# Side-chain recognition at a helical surface of a DUF2764 protein

The target is a DUF2764 family protein from Truepera sp., possibly a single domain of it. Its largely helical site combines an arginine-rich face with a stretch of mostly nonpolar residues. The starting design is a 63-residue minibinder with three helices.

Target sequence: MFTYLLASLPTLKLTEAPNLSAEAFLASCERFVSVAGQADLQAVFSPTEDPPSTAVAATWLAWETQWRNAVAQQRAARRRLEASPYLRSHPGYRVDIALRVAEAYARETPLARELALTELCWRLLDELALQDSWGLAALYAYAVKLRLAWRWAGLTDEAGWVALEAAVRQLEASHG

Starting design: MLKEELLKKLKKVRKISKEGKATPEQRIMLIVFGHRMSDPTSEDPDDKYFELIDKLDDILDQV

Predicted complex (target, then binder):
């Protein structure tokens, strides 16, 4: 369905800054993608609490929830706490997600762990795209990869400092 | 309270960063923390705070 659009998109690599902005990507989708598809694509870059409008986004949310639950279980074990308050329901179960998260937490350093978890997300997005290689699944997976690539490209000392200060201000205001 | 614990650890990381004591790996992990703070996917503040405390502990344990 979106053969020409998908063929026109630049190749993404997690290790490289993208040559395409989120705004340009969303604009290129506007004429071809349904209103529901556009809403889910926009939500990739502008978070919302609304439930997903498409089956593709719902599928990704389910896989993401599972790996977040697996991570929460690892964190709870490290703190000797029960994980159950931090687990969220999701449809389905993928054994490979559970195994890959456990492998990530066996890595020697916290940075290696974070990279392994990001690589898991990238591979899951490759699988999502393959469910409909010329359809919305491919566009949605591309959007999430584009967000990840931009976030990794923005990793600078200044960005980290800005995030730290913003978090302190936010939490102090909410106590306040 | 998770929120109060998060704030306490954030201020500790801020102090070591301002004093120039953060290692290169700790600086990278701080950037990863910022990435997670801006992540739209957390539905429950306590779940988000729990995860962020874990990441801050990773930063502090590298000192």
């Amino acid at each position: 369905m979106f053969t020409y659009l998908l063929a026109s998109l630049p190749t993404l690599k997690l290790t490289e800054a993208p040559n395409l902005s989120a705004e340009a990507f969303l604009a290129s989708c506007e004429r071809f993608v349904s209103v529901a598809g556009q809403a889910d694509l926009q939500a990739v870059f502008s978070p919302t609490e609304d439930p997903p409008s498409t089956a593709v986004a719902a599928t990704w949310l389910a896989w993401e929830t599972q790996w977040r639950n697996a991570v929460a279980q690892q964190r709870a074990a490290r703190r000797r706490l029960e994980a159950s308050p931090y687990l969220r329901s999701h449809p389905g179960y993928r054994v490979d997600i559970a195994l890959r998260v456990a492998e990530a937490y066996a890595r020697e350093t916290p940075l290696a762990r974070e990279l392994a978890l990001t690589e898991l997300c990238w591979r899951l997005l490759d699988e999502l795209a393959l469910q409909d290689s010329w359809g919305l699944a491919a566009l949605y997976a591309y959007a999430v990869k584009l967000r990840l690539a931009w976030r990794w490209a923005g990793l600078t000392d200044e960005a980290g400092w800005v995030a730290l200060e913003a978090a302190v201000r936010q939490l102090e205001a909410s106590h306040g | 309270m998770l929120k109060e614990e998060l704030l306490k650890k954030l201020k500790k990381v801020r102090k070591i960063s301002k004093e120039g004591k953060a290692t290169p790996e700790q600086r990278i992990m701080l950037i990863v923390f910022g990435h997670r703070m801006s992540d739209p996917t957390s539905e429950d503040p306590d779940d988000k705070y729990f995860e962020l405390i874990d990441k801050l502990d990773d930063i502090l344990d590298q000192v």

All structures and changes in binding described here come from computation, not measurement. Each mutant is built on, and compared with, the current lead, the best design up to that point.

## The arginine-rich face

The first mutant is L2M/E25K/D54E. In the starting binder, Leu2 rests against target Tyr86, Glu25 grazes Thr109 and Leu111, and Asp54 lies against Arg75 while pairing with Arg78. The combination is computed to be unfavorable. No reliable binding arrangement emerges, so contacts cannot explain the result, and the starting design remains the current lead.

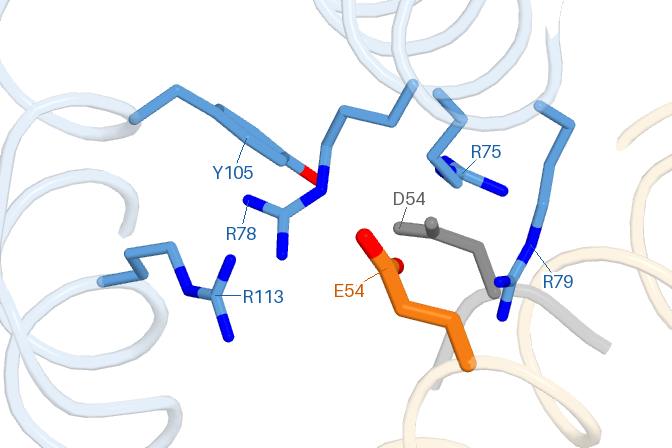
D54E near target Arg75, Arg78 and Arg79, with the old side chain gray, the new one orange and target residues blue. These views use one predicted model apiece and draw its polar contacts as dashes; only those that persist from model to model count as bonds in the text.

In S38L/D47Q/E51N, Ser38 and Asp47 start with only marginal contacts, to target Arg151 and to Tyr86 and Arg88 respectively, while Glu51 forms salt bridges with Arg68 and Arg75. This mutant is computed to be strongly favorable and becomes the current lead. Leu38 covers target Ala163, Ala166 and Ala167. Gln47 hydrogen-bonds to target Asn69 and the Tyr86 backbone, and Asn51 to the backbone of Arg68 and Ala72. Nonpolar burial and well-placed amides plausibly outweigh the lost ion pairs, although no substitution is tested alone.

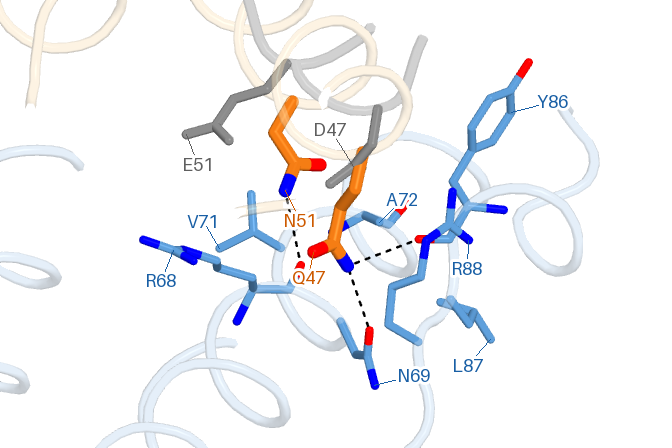
D47Q and E51N among target Arg68, Asn69, Ala72 and Tyr86.

## The central helix and its flanks

I31F alters a helix 2 residue that touches target Leu155 and Gly160. The substitution is computed to be favorable and is carried forward. Phe31 keeps those neighbors and extends to target Thr156, Asp157 and Trp161. Because glycine has no side chain, the surface at Gly160 probably leaves room that a broad ring fills better than isoleucine.

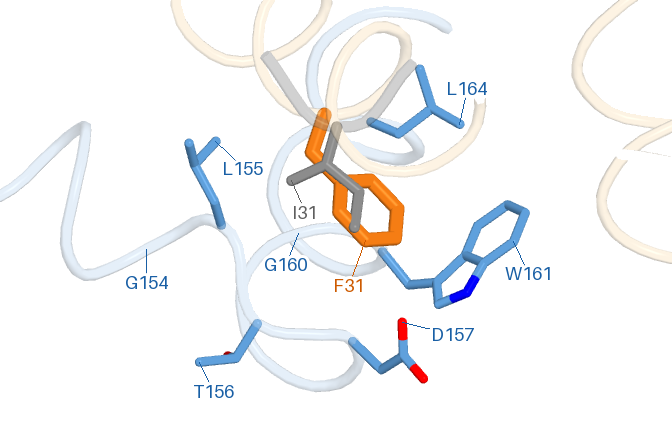
I31F beside target Leu155, Thr156, Asp157, Gly160 and Trp161.

E5P/L10F/F50Y involves both outer helices. Glu5 skims target Arg75, Leu10 meets Val168, and Phe50 sits among Ala72, Arg75, Ala76, Leu81 and Tyr86. The computed effect is strongly unfavorable. Pro5 has no stable target contact, and Phe10 lies against Leu164 and Leu171. Tyr50 hydrogen-bonds to the target Glu82 backbone but leaves Ala76 and Leu81. Proline may disturb helix 1, or the larger side chains may fit poorly.

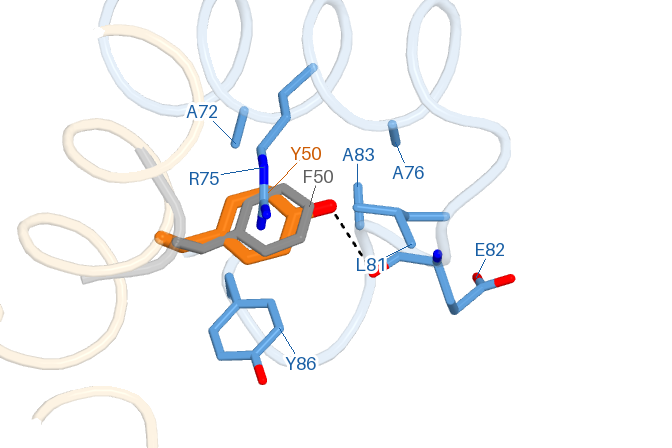
F50Y with target Ala72, Arg75, Ala76, Leu81, Glu82 and Tyr86.

R36S replaces a binder arginine lying near the like charges of target Arg68 and Arg151. It is computed to be neutral and is not retained. Ser36 hydrogen-bonds to Arg151, but binder Lys55 now approaches that arginine and binder Asp58 loses its salt bridge to target Arg79. Any relief of repulsion may be offset by these changes.

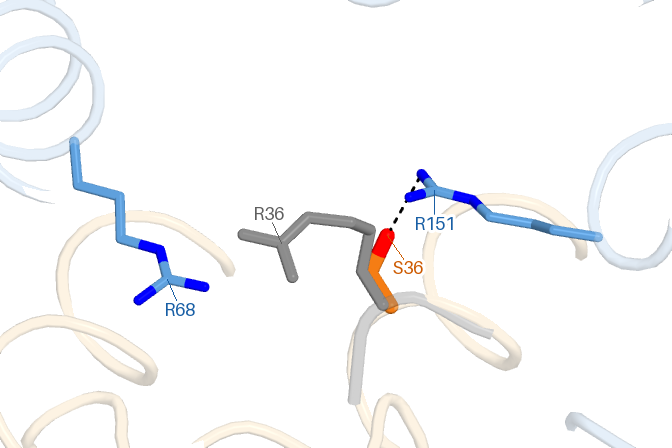
R36S near target Arg68 and Arg151.

K18Y/E43F/D54V changes three charged residues. Lys18 lies along target Trp161 and pairs with Glu165, Glu43 pairs with Arg68, and Asp54 with Arg78 and Arg79. The mutant is computed to be markedly unfavorable. Tyr18 only brushes Trp161, Phe43 meets target Pro47 and Thr48, and Val54 touches Arg75 and Tyr105. These nonpolar contacts appear to be poor compensation for the salt bridges lost at every substituted position.

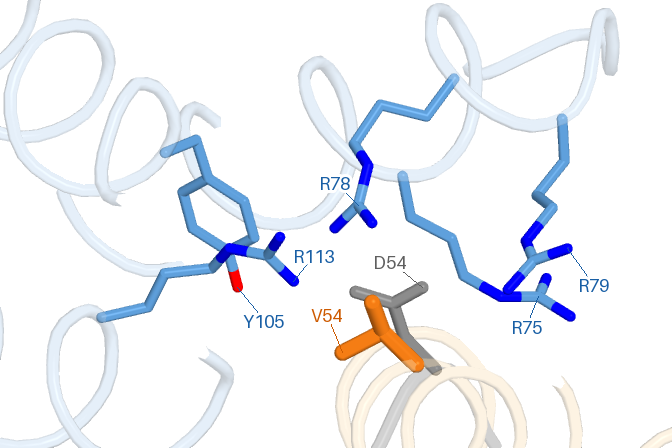
D54V among target Arg75, Arg78, Arg79 and Tyr105.

F31Q/H35K/L38A runs along one face of helix 2. Phe31 spans the target from Leu155 to Trp161, His35 hydrogen-bonds to the Gly154 backbone, and Leu38 covers the alanine patch. The result is computed to be strongly unfavorable. Gln31 bonds to the target Thr156 backbone but leaves Gly160 and Trp161, Lys35 bonds to the backbone of Trp150, Arg151 and Ala153, and Ala38 makes no lasting contact. The new hydrogen bonds apparently cannot replace the lost packing.

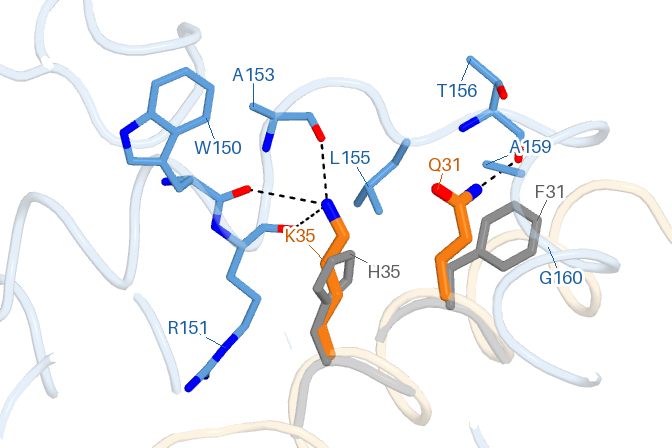
F31Q and H35K near target Trp150, Arg151, Ala153, Leu155 and Thr156.

## The loop and the edges of the interface

K18I/P40R/D54E revisits Lys18, the partner of target Trp161 and Glu165, and Asp54, the partner of Arg78 and Arg79. Pro40 nestles against target Phe45, Ser46, Pro47 and Arg147. The outcome is computed to be about neutral, and the current lead stands. Ile18 keeps Trp161, Arg40 keeps only Pro47, and Glu54 adds a salt bridge to Arg75. Either acid seems acceptable at position 54 in this background, and the Lys18 salt bridge looks dispensable, though gains and losses may cancel.

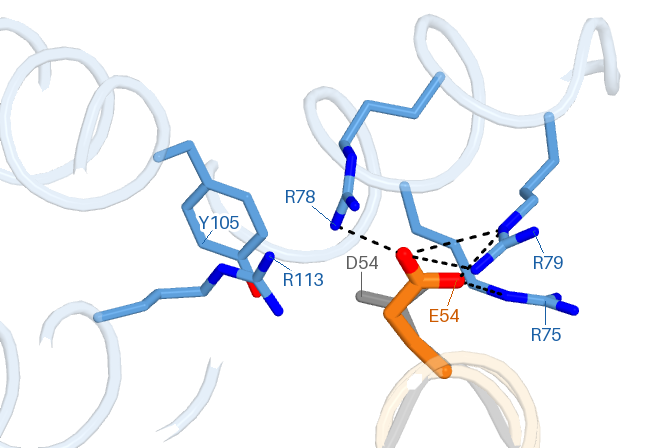
D54E facing target Arg75, Arg78 and Arg79.

M37V shortens a side chain that touches target Ala167 and Leu171. Computed binding is essentially unchanged, so methionine stays. Valine keeps both contacts, and its backbone hydrogen-bonds to target Gln170, suggesting that a smaller nonpolar residue suffices here.

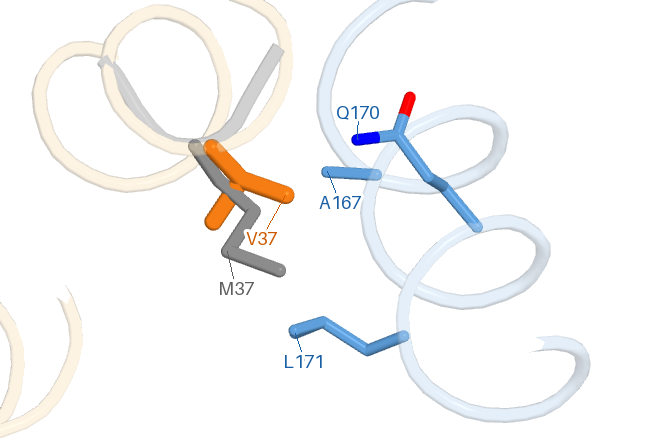
M37V beside target Ala167, Gln170 and Leu171.

L2M/F31S/N51M alters the leucine against target Tyr86, the ring over Gly160, and the amide bonded to the backbone of Arg68 and Ala72. Together the substitutions are computed to be highly unfavorable. Met2 retains Tyr86, but Ser31 reaches only Leu155, and Met51 stays among its neighbors without the hydrogen bonds. Binder His35 also loses its bond to target Gly154. The likely costs lie at positions 31 and 51, in unknown proportion.

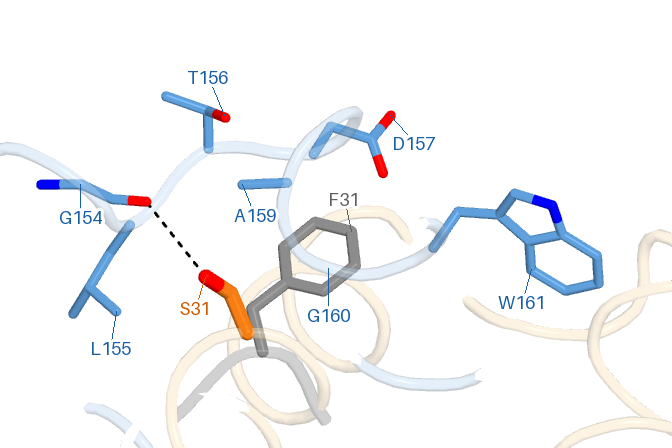
F31S near target Leu155, Gly160 and Trp161.

In S17Y/E25M/D44Y, the original Ser17 touches target Trp161, Glu25 touches Leu111, and Asp44 forms a salt bridge with Arg88. A large unfavorable effect is computed. Tyr17 still meets Trp161, Met25 moves to Thr109, and Tyr44 lies against Arg68 and Arg88 with no ion pair. Binder Leu2 and Lys3 also lose contact with target Tyr86 and Ser174, respectively, so the added bulk may unseat helix 1.

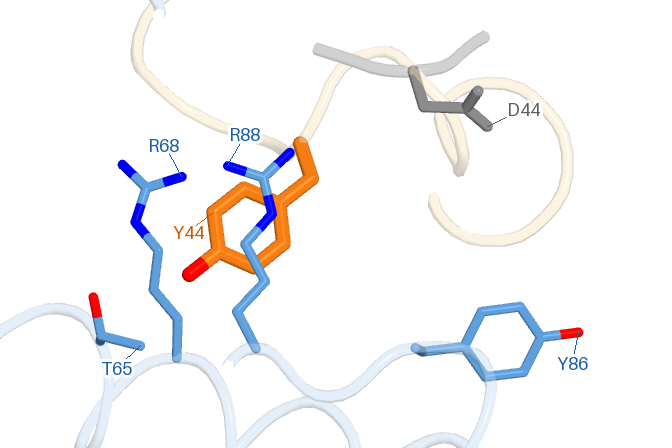
D44Y near target Arg68 and Arg88, with the old binder superimposed on the new pose.

## Helix 2 and its surroundings

V32Y/H35I/D58Y replaces Val32, which touches target Glu114 and Leu155, His35, which bonds to the Gly154 backbone, and Asp58, which pairs with Arg78, Arg79 and Arg113. This too is computed to be strongly unfavorable, and the binder shifts on the target. Tyr32 meets Trp152 and Leu155, Ile35 scarcely reaches Gly154 and Ala159, and Tyr58 lies against Thr109 and Pro110. Lost polar anchors and extra bulk could both contribute.

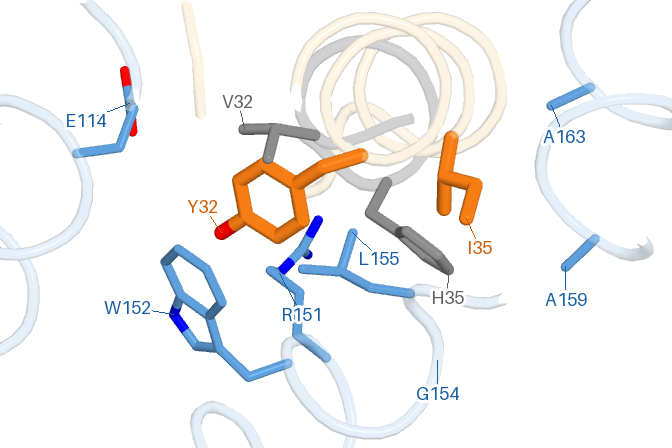
H35I and V32Y near target Glu114, Trp152, Gly154 and Leu155.

S17A/R27K/K55L changes Ser17, next to target Trp161, and two basic residues, Arg27 and Lys55, which pair with target Asp157 and Glu114 respectively. The mutant is computed to be favorable and becomes the current lead. Ala17 and Lys27 preserve their predecessors' contacts, while Leu55 only grazes Arg113 and Glu114. The contacts do not explain the gain. Alanine and leucine may stabilize their helices, or removing Lys55 may ease repulsion from the target's arginines.

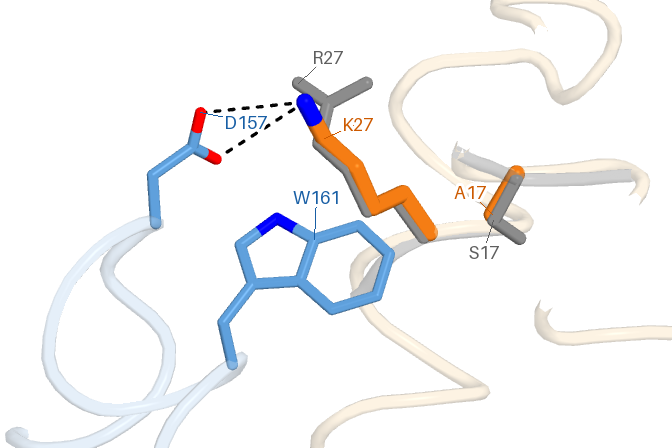
R27K and S17A beside target Asp157 and Trp161.

V32I adds a methylene to the residue touching target Glu114 and Leu155. The substitution is computed to be neutral and is left out. Isoleucine has the same neighbors, so the extra carbon probably buries little more surface.

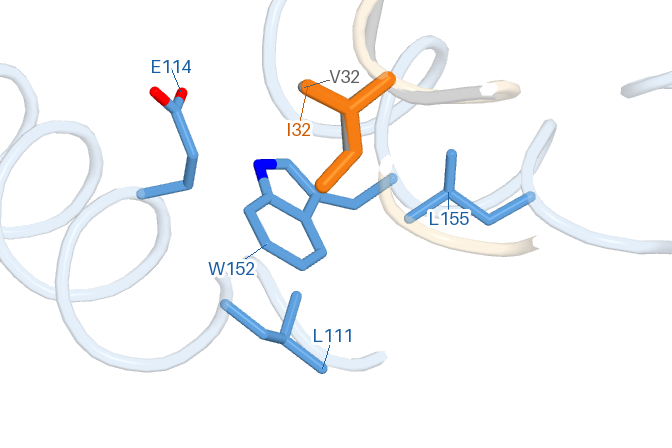
V32I next to target Glu114 and Leu155.

G34A adds a methyl group where the binder is just within reach of target Ala163, Leu164 and Ala167. No appreciable change is computed, and glycine is kept. Alanine settles against Ala163 and Leu164, while binder Glu25 loses a hydrogen bond to target Thr109. The methyl seems to fit without net benefit.

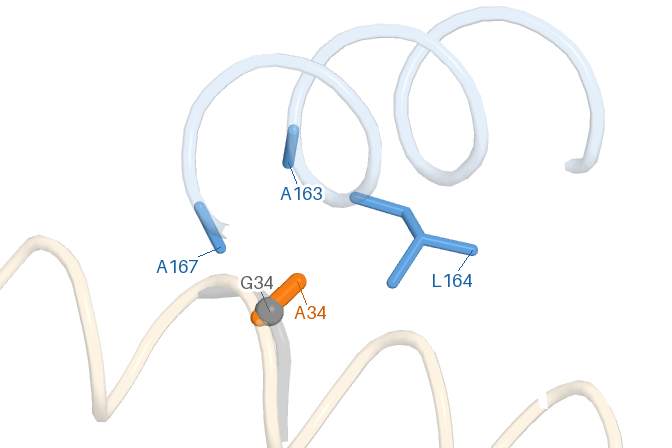
G34A facing target Ala163, Leu164 and Ala167.

D39Y replaces a loop aspartate that forms a salt bridge with target Arg151. It is computed to be unfavorable and is discarded. Tyr39 lies against target Arg147 and hydrogen-bonds to it, which evidently does not make up for the lost pairing with Arg151.

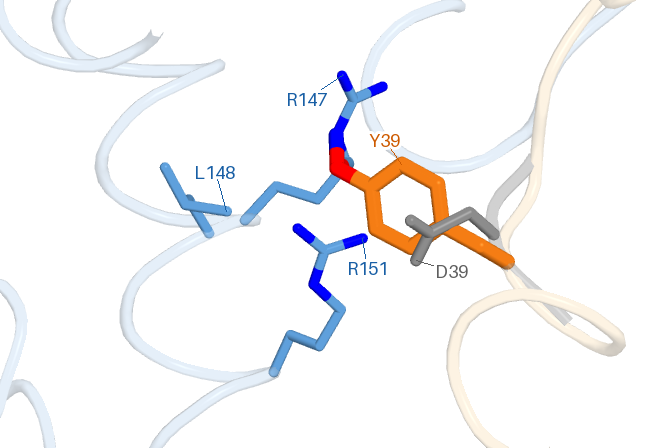
D39Y near target Arg147 and Arg151.

## The interface as a whole

The best design overall carries S17A/R27K/I31F/S38L/D47Q/E51N/K55L. Its binding is computed to be far more favorable than that of the starting design, with a confidently predicted interface.

Final design: MLKEELLKKLKKVRKIAKEGKATPEQKIMLFVFGHRMLDPTSEDPDQKYFNLIDLLDDILDQV

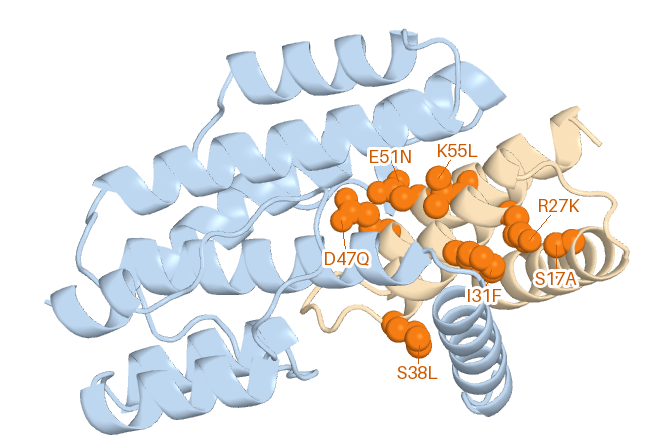
The final complex, with the target pale blue, the binder pale orange and side chains that differ from the start as orange spheres.

The predictions favor a binder whose central helix covers the target's small residues with larger nonpolar ones: phenylalanine at position 31 over Gly160, and leucine at 38 over the alanine patch. His35 between them supplies a hydrogen bond to the target backbone. On helix 3, they favor amides at 47 and 51 beside Phe50, followed by acids at 54 and 58 facing the target's arginines. In the loop, they favor Asp39 opposite target Arg151. Only the preferences at 31 and 39 rest on single substitutions, and the others are inferred from combinations.

Modest changes at binder positions 32, 34, 36 and 37 make little predicted difference, and some salt bridges, such as those of Glu51 and Lys55, can be given up in a favorable mutant. The predictions argue against small or polar residues at 31, against proline within helix 1, and above all against trading the arginine-paired acids of the loop and helix 3 for aromatic or other hydrophobic side chains.